# Antibody Fv design against a Tepidibacter ComFB family protein

The target was a late competence development ComFB family protein from Tepidibacter.

Target sequence: MNELKNYMEDLVDIHLNKLLEEYKDVCKCNRCILDIKAMALNNLKPRYGVTQRGNLFIRIDESTNESNVKIISEIIKAIEKVSKNPHGGDE

Starting Fv, numbered sequentially along each chain: VH: EVQLQQSGVELVRAGSSVKMSCKASGYTITNYRINWVKQRPGQGLEWIGYNDPGTGKTAYNEKFKGKTTLTVDKSSSTAYMQLRSLTSEDSAVYFCARRAPGHSPRSFDYWGQGTTLTVSS VL: DIQMTQIPSSLSASLGDRVSISCRASQDISDLLNWYQQKPDGTIKLLIYFADKLISGVPSRFSGSGSGTDYSLTISNLEQEDIATYFCQQGLQYPITFGGGTKLEIK

Co-folded model of the target and the binder:
Amino acid sequence: MNELKNYMEDLVDIHLNKLLEEYKDVCKCNRCILDIKAMALNNLKPRYGVTQRGNLFIRIDESTNESNVKIISEIIKAIEKVSKNPHGGDE
Amino acid sequence: EVQLQQSGVELVRAGSSVKMSCKASGYTITNYRINWVKQRPGQGLEWIGYNDPGTGKTAYNEKFKGKTTLTVDKSSSTAYMQLRSLTSEDSAVYFCARRAPGHSPRSFDYWGQGTTLTVSS
Amino acid sequence: DIQMTQIPSSLSASLGDRVSISCRASQDISDLLNWYQQKPDGTIKLLIYFADKLISGVPSRFSGSGSGTDYSLTISNLEQEDIATYFCQQGLQYPITFGGGTKLEIK
Repeated sequence: MNELKNYMEDLVDIHLNKLLEEYKDVCKCNRCILDIKAMALNNLKPRYGVTQRGNLFIRIDESTNESNVKIISEIIKAIEKVSKNPHGGDE
Repeated sequence: EVQLQQSGVELVRAGSSVKMSCKASGYTITNYRINWVKQRPGQGLEWIGYNDPGTGKTAYNEKFKGKTTLTVDKSSSTAYMQLRSLTSEDSAVYFCARRAPGHSPRSFDYWGQGTTLTVSS
Repeated sequence: DIQMTQIPSSLSASLGDRVSISCRASQDISDLLNWYQQKPDGTIKLLIYFADKLISGVPSRFSGSGSGTDYSLTISNLEQEDIATYFCQQGLQYPITFGGGTKLEIK
């Protein structure tokens, strides 16, 4: 089964989970977590690939991938913004 | 009010060990990492490491691994830093500092008053 | 490790003056920059986080600016109580690193 996958979503998940261990007073409700992820992803270059029959086939050009540092910085910035108006603004 | 009260001046001989304290009050210690920072005369600030009282995790700057041990006693809300095999390079003021709440960029919002360590040869 | 370079290392100015302190990071730190004040008695306070956000109770004559690798702290209308050493600090990654400090004196 072929499917399109954005690997940046996985990278953001990995780094966000680590950061949430440190950022203990950040709201972890589903809405806040999705808002953080969406905000971070919208400021990062996507990394799309295609899987085929469970095997990964990626056509990669020589364009630069964003470093872990950039991913981490966008997540921290997203945490700050969401924490100021949590739950999507719902009370 | 949040306070970090550090132990007093230490004068020790080279080769020995010292353990200094940082007593936290006015907040729930398990919700915040306690960081330690070194300041030698005429030099800047160096981050030593942190202890996370809530998880028990400790992290060190590579420069200070083997030199330092960071611990916490949750029942007394007191963090400790032990320095071993002291040399004159360890003479400095040592600060404890609280890692600010989670939406900050790893800032230190409250600092202890500092403990002055003098190592004599 | 991210190196933080502060300029100048010392600064002498008059009451009422406006001064600026420069802080440069060895890589883009995306506004994850904090500023601290160390008074002559050695006590340290956080002044600014996220490059330009003032901590509650910090006088408005303090301001932060910059982006990317280049940041500054500006103090307008200097007062006697501003005699201190000022440090920048990056919050992007461990190990946490500080600038070398800027000692401010009022002549």

All structures and effects on binding come from prediction and are presumably reasonable estimates, but none was measured.

## CDR-H3 and the light-chain loops

Next to the starting baseline, a candidate with heavy-chain G102R and light-chain F50L and Q93Y was predicted to bind about equally well. In CDR-H3, R102 formed a salt bridge with target D25 and rested against S83, where glycine had made only glancing contact. In CDR-L3, Y93 gained contact with target V69 and I72. However, the smaller L50 in CDR-L2 kept target E80 but lost I76 and K77, and heavy-chain R99 and S104 lost their hydrogen bonds to target Y23. Gains and losses may have cancelled, and the baseline stood.

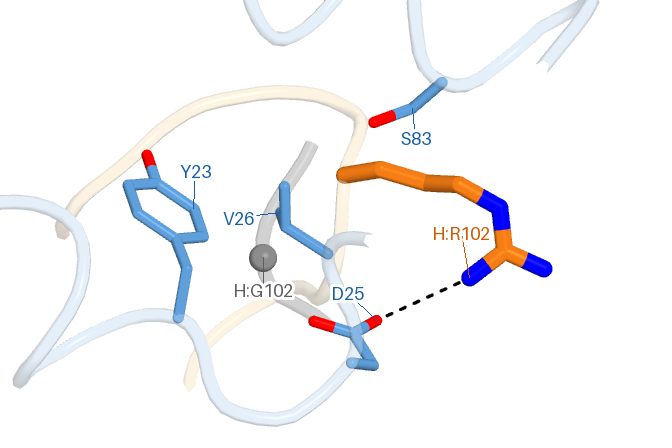
Heavy-chain G102R near target Y23, D25, V26 and S83, with the old side chain gray, the new one orange and target residues blue. Here and below, any dashes link polar atoms that lie close in one sampled model; the discussion ignores those that don't recur across predictions.

Predicted binding under heavy-chain D52E and P101Q with light-chain L92W was impaired, and the swaps were dropped. D52 in CDR-H2 had formed a salt bridge with target K24, P101 in CDR-H3 had grazed D25, and L92 in CDR-L3 had lain against V69. The candidate could not be placed reliably, so any strain from the longer acid or bulky tryptophan remained conjecture.

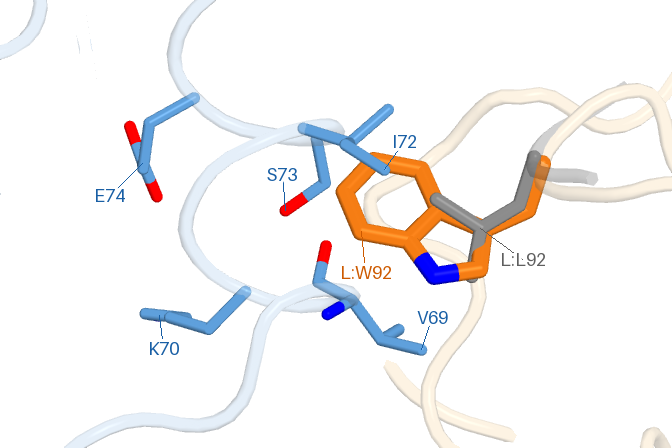
Light-chain L92W, laid onto the baseline pose, near target V69, K70, I72, S73 and E74.

## Contacts around target E22

Modeling suggested that, upon heavy-chain R33K and R99Q, the binder lost affinity, leaving the baseline in place. Both arginines, in CDR-H1 and CDR-H3 respectively, had formed salt bridges with target E22, and R99 had also hydrogen-bonded to target Y23. No dependable pose emerged. Lysine keeps the charge and glutamine does not, but neither reproduces arginine's broad hydrogen-bonding group.

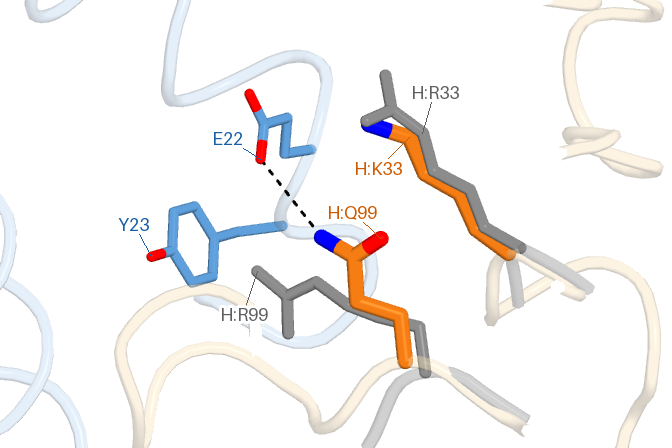
Heavy-chain R99Q and R33K near target E22 and Y23.

The predicted outcome of heavy-chain Y32F, R33Y and T58A was an improvement, and this candidate became the baseline. In CDR-H1, F32 gained contact with target D25, while Y33 lay against E22 without the former salt bridge. Heavy-chain R99 traded its hydrogen bond to target Y23 for one to the E22 backbone, and heavy-chain H103 met target E80. Position 58 in CDR-H2 made no lasting contact in either form. With other arginines nearby, an aromatic surface may have served better than another charge, although no swap was isolated.

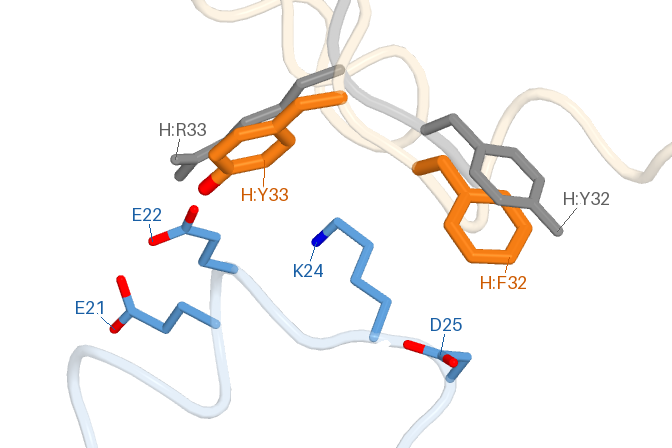
Heavy-chain R33Y and Y32F near target E21, E22, K24 and D25.

Against this baseline, the candidate with heavy-chain Y33F and light-chain Y94A was predicted to bind far worse and was discarded. Both tyrosines had contacted target E22, with Y94 in CDR-L3 also hydrogen-bonding to it. The new pose was uncertain, but removing both hydroxyls and a ring plausibly left the glutamate poorly supported.

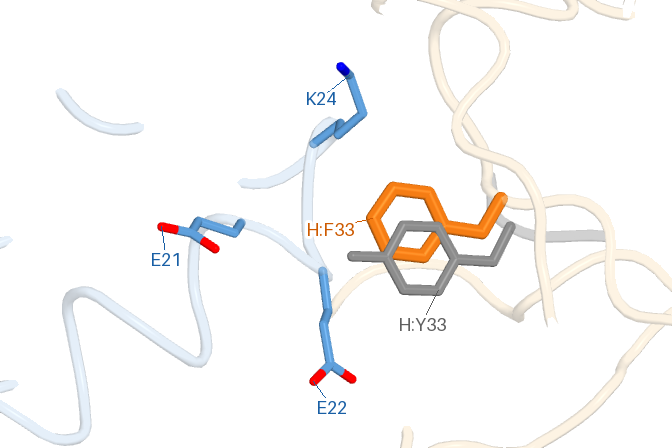
Heavy-chain Y33F near target E21, E22 and K24.

Modeled binding under heavy-chain P101K with light-chain D28E and Y94D was severely impaired, so the baseline was kept. P101 had only brushed target D25, as D28 in CDR-L1 had V69. Although no trustworthy pose was obtained, D94 would replace a hydrogen-bond donor to target E22 with a like charge, a likely penalty.

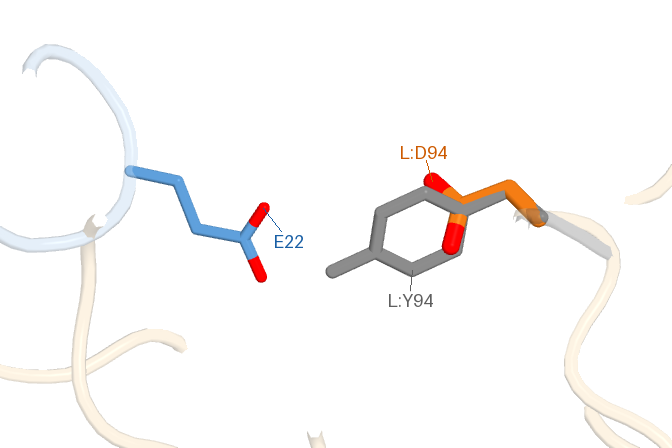
Light-chain Y94D, laid onto the baseline pose, near target E22.

## The tip of CDR-H3

Upon heavy-chain G102W and H103Y, the binder was predicted to lose much of its affinity, and neither swap was kept. The G102 backbone had hydrogen-bonded to target D25, and H103 had rested on E80. Adjacent large rings may have crowded the loop tip, though the pose was too uncertain to show this.

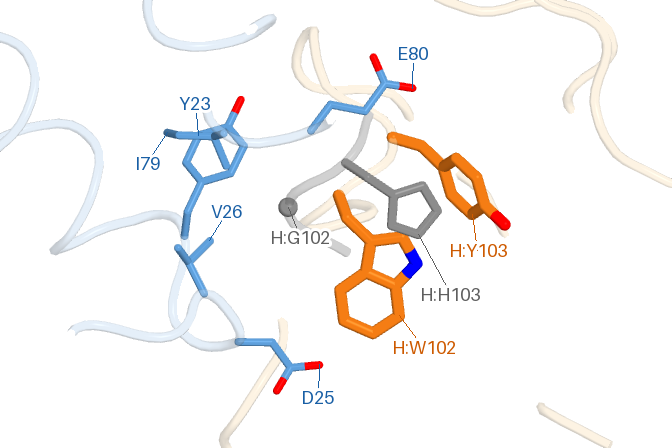
Heavy-chain G102W and H103Y near target Y23, D25, V26, I79 and E80.

The computed outcome of heavy-chain N31K and H103G was a large improvement, which set a new baseline. In CDR-H1, K31 lay against target D25, which asparagine had only skimmed, bringing a positive charge near the acid. G103 gave up the histidine's packing on target E80 and lightly touched Y23, I76, I79, E80 and S83. Heavy-chain R99 switched its hydrogen bond back to target Y23, and heavy-chain D52 added packing against K24. Glycine may have let the loop settle more comfortably, but the credit could not be divided between the swaps.

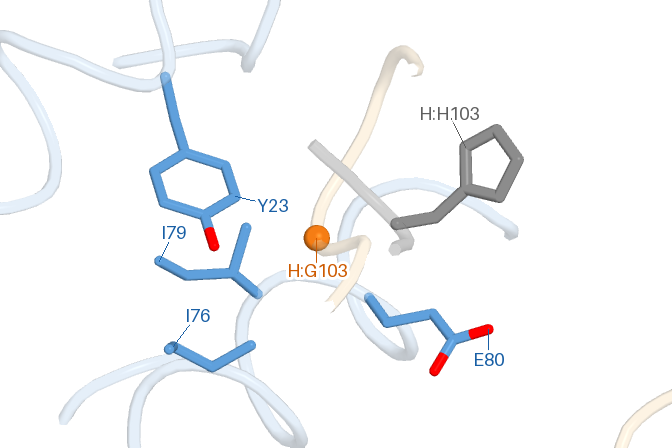
Heavy-chain H103G near target Y23, I76, I79 and E80.

Next to that baseline, the heavy-chain K31Y and G103V candidate was expected to bind far worse and was set aside. It had no reliable pose. Tyrosine removed the charge beside target D25, and branched valine may have fitted poorly where glycine had approached the target helix.

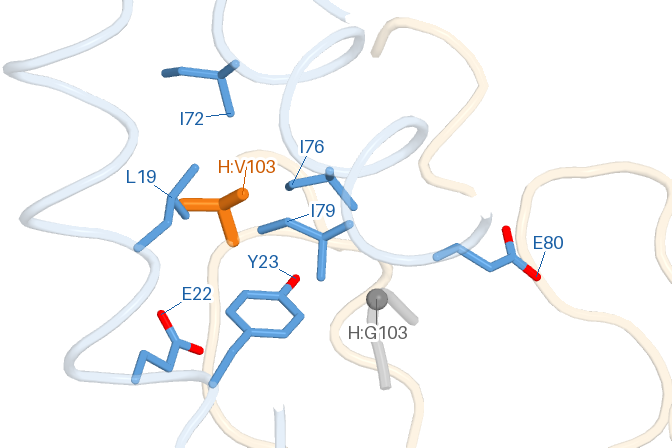
Heavy-chain G103V, laid onto the baseline pose, near target L19, E22, Y23, I72, I76, I79 and E80.

## The target's Y23–V26 loop and neighboring helix

Predicted binding under heavy-chain D52Y and light-chain L32N was impaired, and the baseline held. Y52 still touched target K24 but could not form the salt bridge. In CDR-L1, polar N32 only grazed target S73 and I76, which leucine had covered. Light-chain F50 also lost target E80. New hydrogen bonds elsewhere apparently did not offset the lost charge pairing and hydrophobic contact.

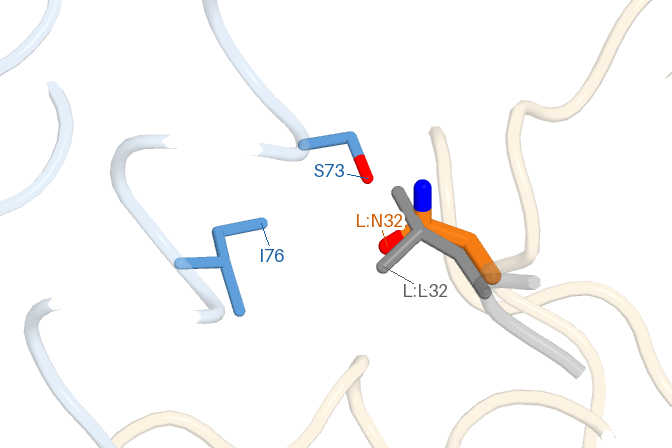
Light-chain L32N near target S73 and I76.

Modeling indicated that, upon heavy-chain R99F and G102D, affinity fell sharply, so both were rejected. F99 scarcely reached target E22, losing arginine's salt bridge there and its hydrogen bond to Y23. D102 lost the backbone hydrogen bond to target D25 and put an acid near it. Together the swaps probably made CDR-H3 a poor match for this acidic patch.

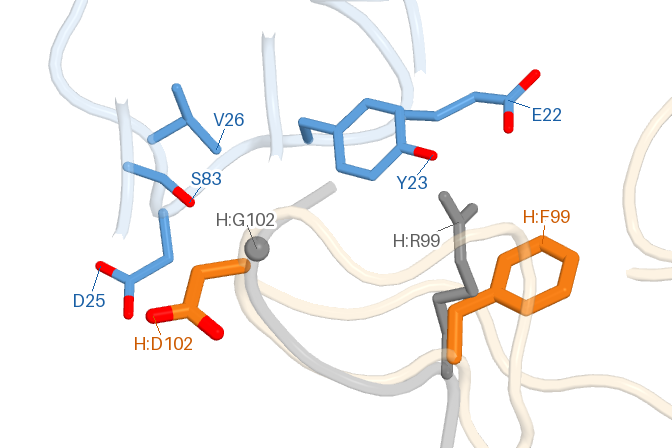
Heavy-chain G102D and R99F near target E22, Y23, D25, V26 and S83.

The predicted outcome of heavy-chain D52R, P101Y and G102H was a large loss, and the baseline remained. R52 placed a positive charge beside target K24, presumably turning attraction into repulsion. Y101 found no stable contact. H102 lay against target D25, V26 and S83 but lacked glycine's backbone hydrogen bond, and heavy-chain R99 lost its bond to target Y23.

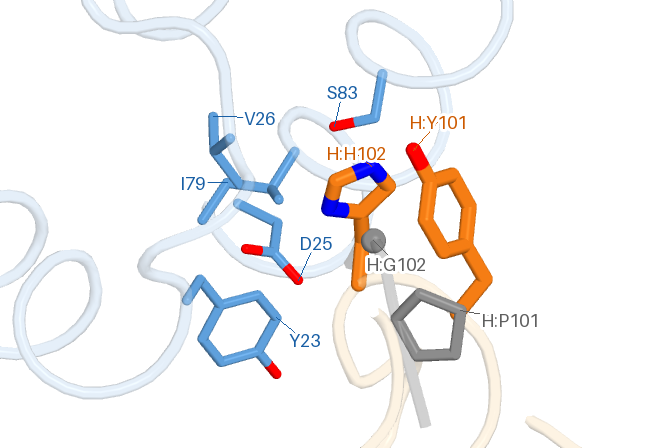
Heavy-chain G102H and P101Y near target Y23, D25, V26, I79 and S83.

Compared with the baseline, the light-chain Y49N and K53R candidate was predicted to bind about equally well and was not adopted. In CDR-L2, R53 formed a salt bridge with target E80 that lysine had not made, while framework N49 lost tyrosine's faint contact with E80 and K84. The contacts did not explain why the new bridge brought no net gain.

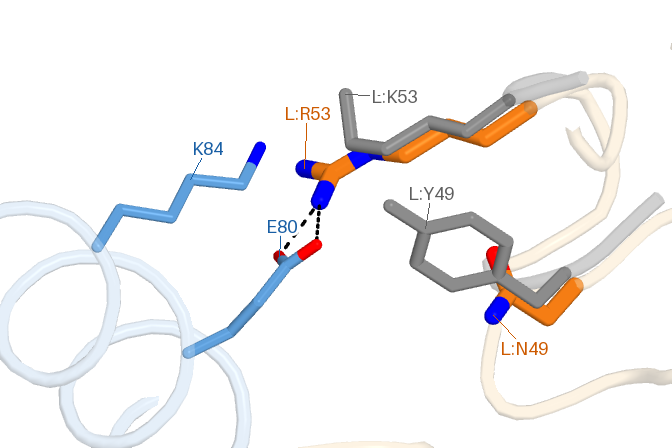
Light-chain K53R and Y49N near target E80 and K84.

Computed binding under heavy-chain G103L and light-chain Y94R was strongly impaired, and both swaps were abandoned. No credible pose was found. Leucine added bulk at the CDR-H3 tip, and arginine, despite its complementary charge, may not have replaced the ring and hydroxyl that Y94 had presented to target E22.

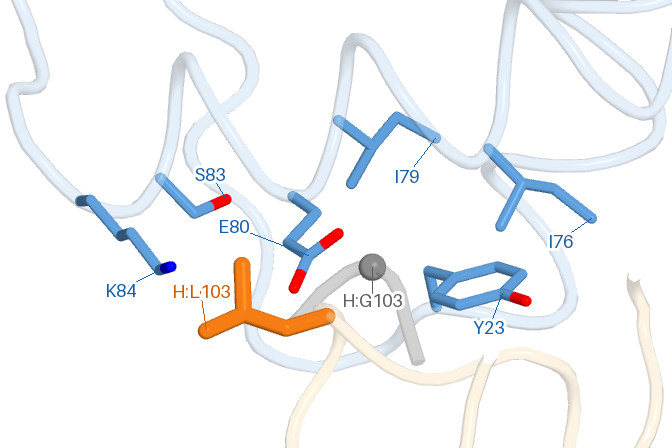
Heavy-chain G103L near target Y23, I76, I79, E80, S83 and K84.

Upon heavy-chain G103P and light-chain Y49E, the modeled binder lost considerable affinity, again leaving the baseline unchanged. P103 pressed against target I79, E80 and S83 more fully than glycine had, while E49 made no lasting contact. However, heavy-chain F32 lost target D25, D52 lost its packing on K24, and R99 lost its hydrogen bond to Y23. Rigid proline may have shifted the heavy chain away from the target loop.

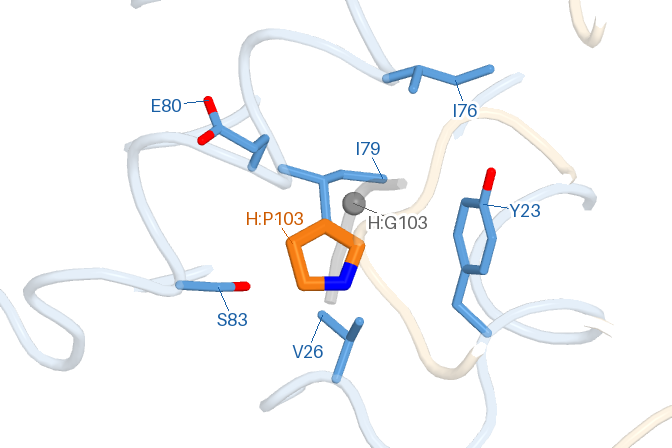
Heavy-chain G103P near target Y23, V26, I76, I79, E80 and S83.

## Contacts with the target's lysines

The predicted outcome of heavy-chain G54S and light-chain S30K was an improvement, and both entered the baseline. In CDR-H2, S54 touched and hydrogen-bonded to target K24, which glycine had not engaged. In CDR-L1, K30 exchanged serine's hydrogen bond to target S73 for contact along V69, K70 and S73 and a backbone hydrogen bond with K77. These gains seemingly outweighed the loss of heavy-chain D52's packing on target K24 and light-chain D31's salt bridge with target K77.

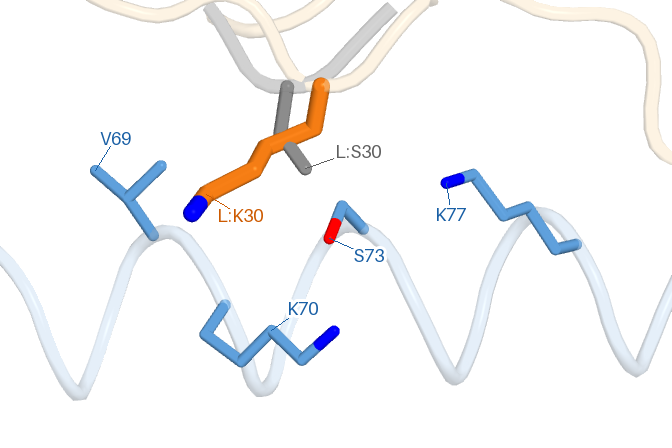
Light-chain S30K near target V69, K70, S73 and K77.

Next to the updated baseline, the heavy-chain D52R and S54A candidate was predicted to bind worse and was not kept. R52 made no sustained contact and A54 only brushed target K24, so the lysine lost both its salt bridge and its hydrogen bond, a plausible cause of the decline.

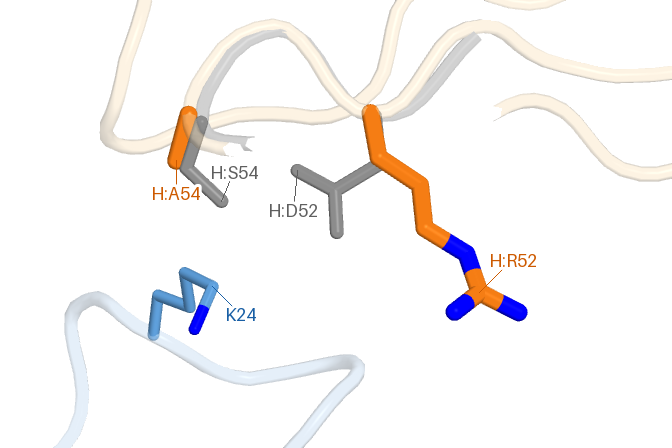
Heavy-chain S54A and D52R near target K24.

## The resulting design

The best design carried heavy-chain N31K, Y32F, R33Y, G54S, T58A and H103G with light-chain S30K. It was predicted to bind far better than the start, with a confidently modeled interface.

Final sequence: VH: EVQLQQSGVELVRAGSSVKMSCKASGYTITKFYINWVKQRPGQGLEWIGYNDPSTGKAAYNEKFKGKTTLTVDKSSSTAYMQLRSLTSEDSAVYFCARRAPGGSPRSFDYWGQGTTLTVSS VL: DIQMTQIPSSLSASLGDRVSISCRASQDIKDLLNWYQQKPDGTIKLLIYFADKLISGVPSRFSGSGSGTDYSLTISNLEQEDIATYFCQQGLQYPITFGGGTKLEIK

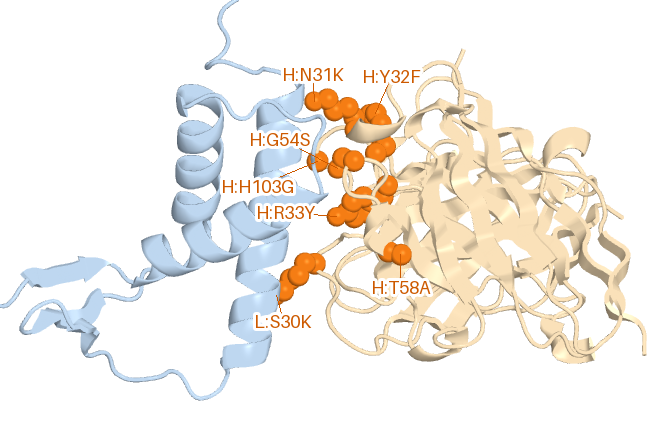
The final complex, with the target pale blue, the binder pale orange and side chains that differ from the start as orange spheres.

## What the target wants from a binder

Because swaps were made in groups, the preferences at single positions are inferences. Around target E22 and Y23, the predictions favored tyrosines at heavy-chain 33 and light-chain 94 and retained heavy-chain R99, S104 and R106. At target K24, they favored a short acid and a small hydroxyl, heavy-chain D52 and S54. Target D25 was covered by heavy-chain K31 and F32.

At the CDR-H3 tip, the predictions favored glycines at heavy-chain 102 and 103, whose backbones hydrogen-bonded to target D25 and E80, although R102 was tolerated in one combination. Along the target's V69–E80 helix, they favored the long light-chain K30 beside hydrophobic L32, F50 and L92.

The predictions argued against replacing heavy-chain D52 or R99 or light-chain Y94, placing like charges beside target E22, K24 or D25, and putting a bulky or rigid residue at heavy-chain 103. An added contact or salt bridge did not by itself ensure better predicted binding.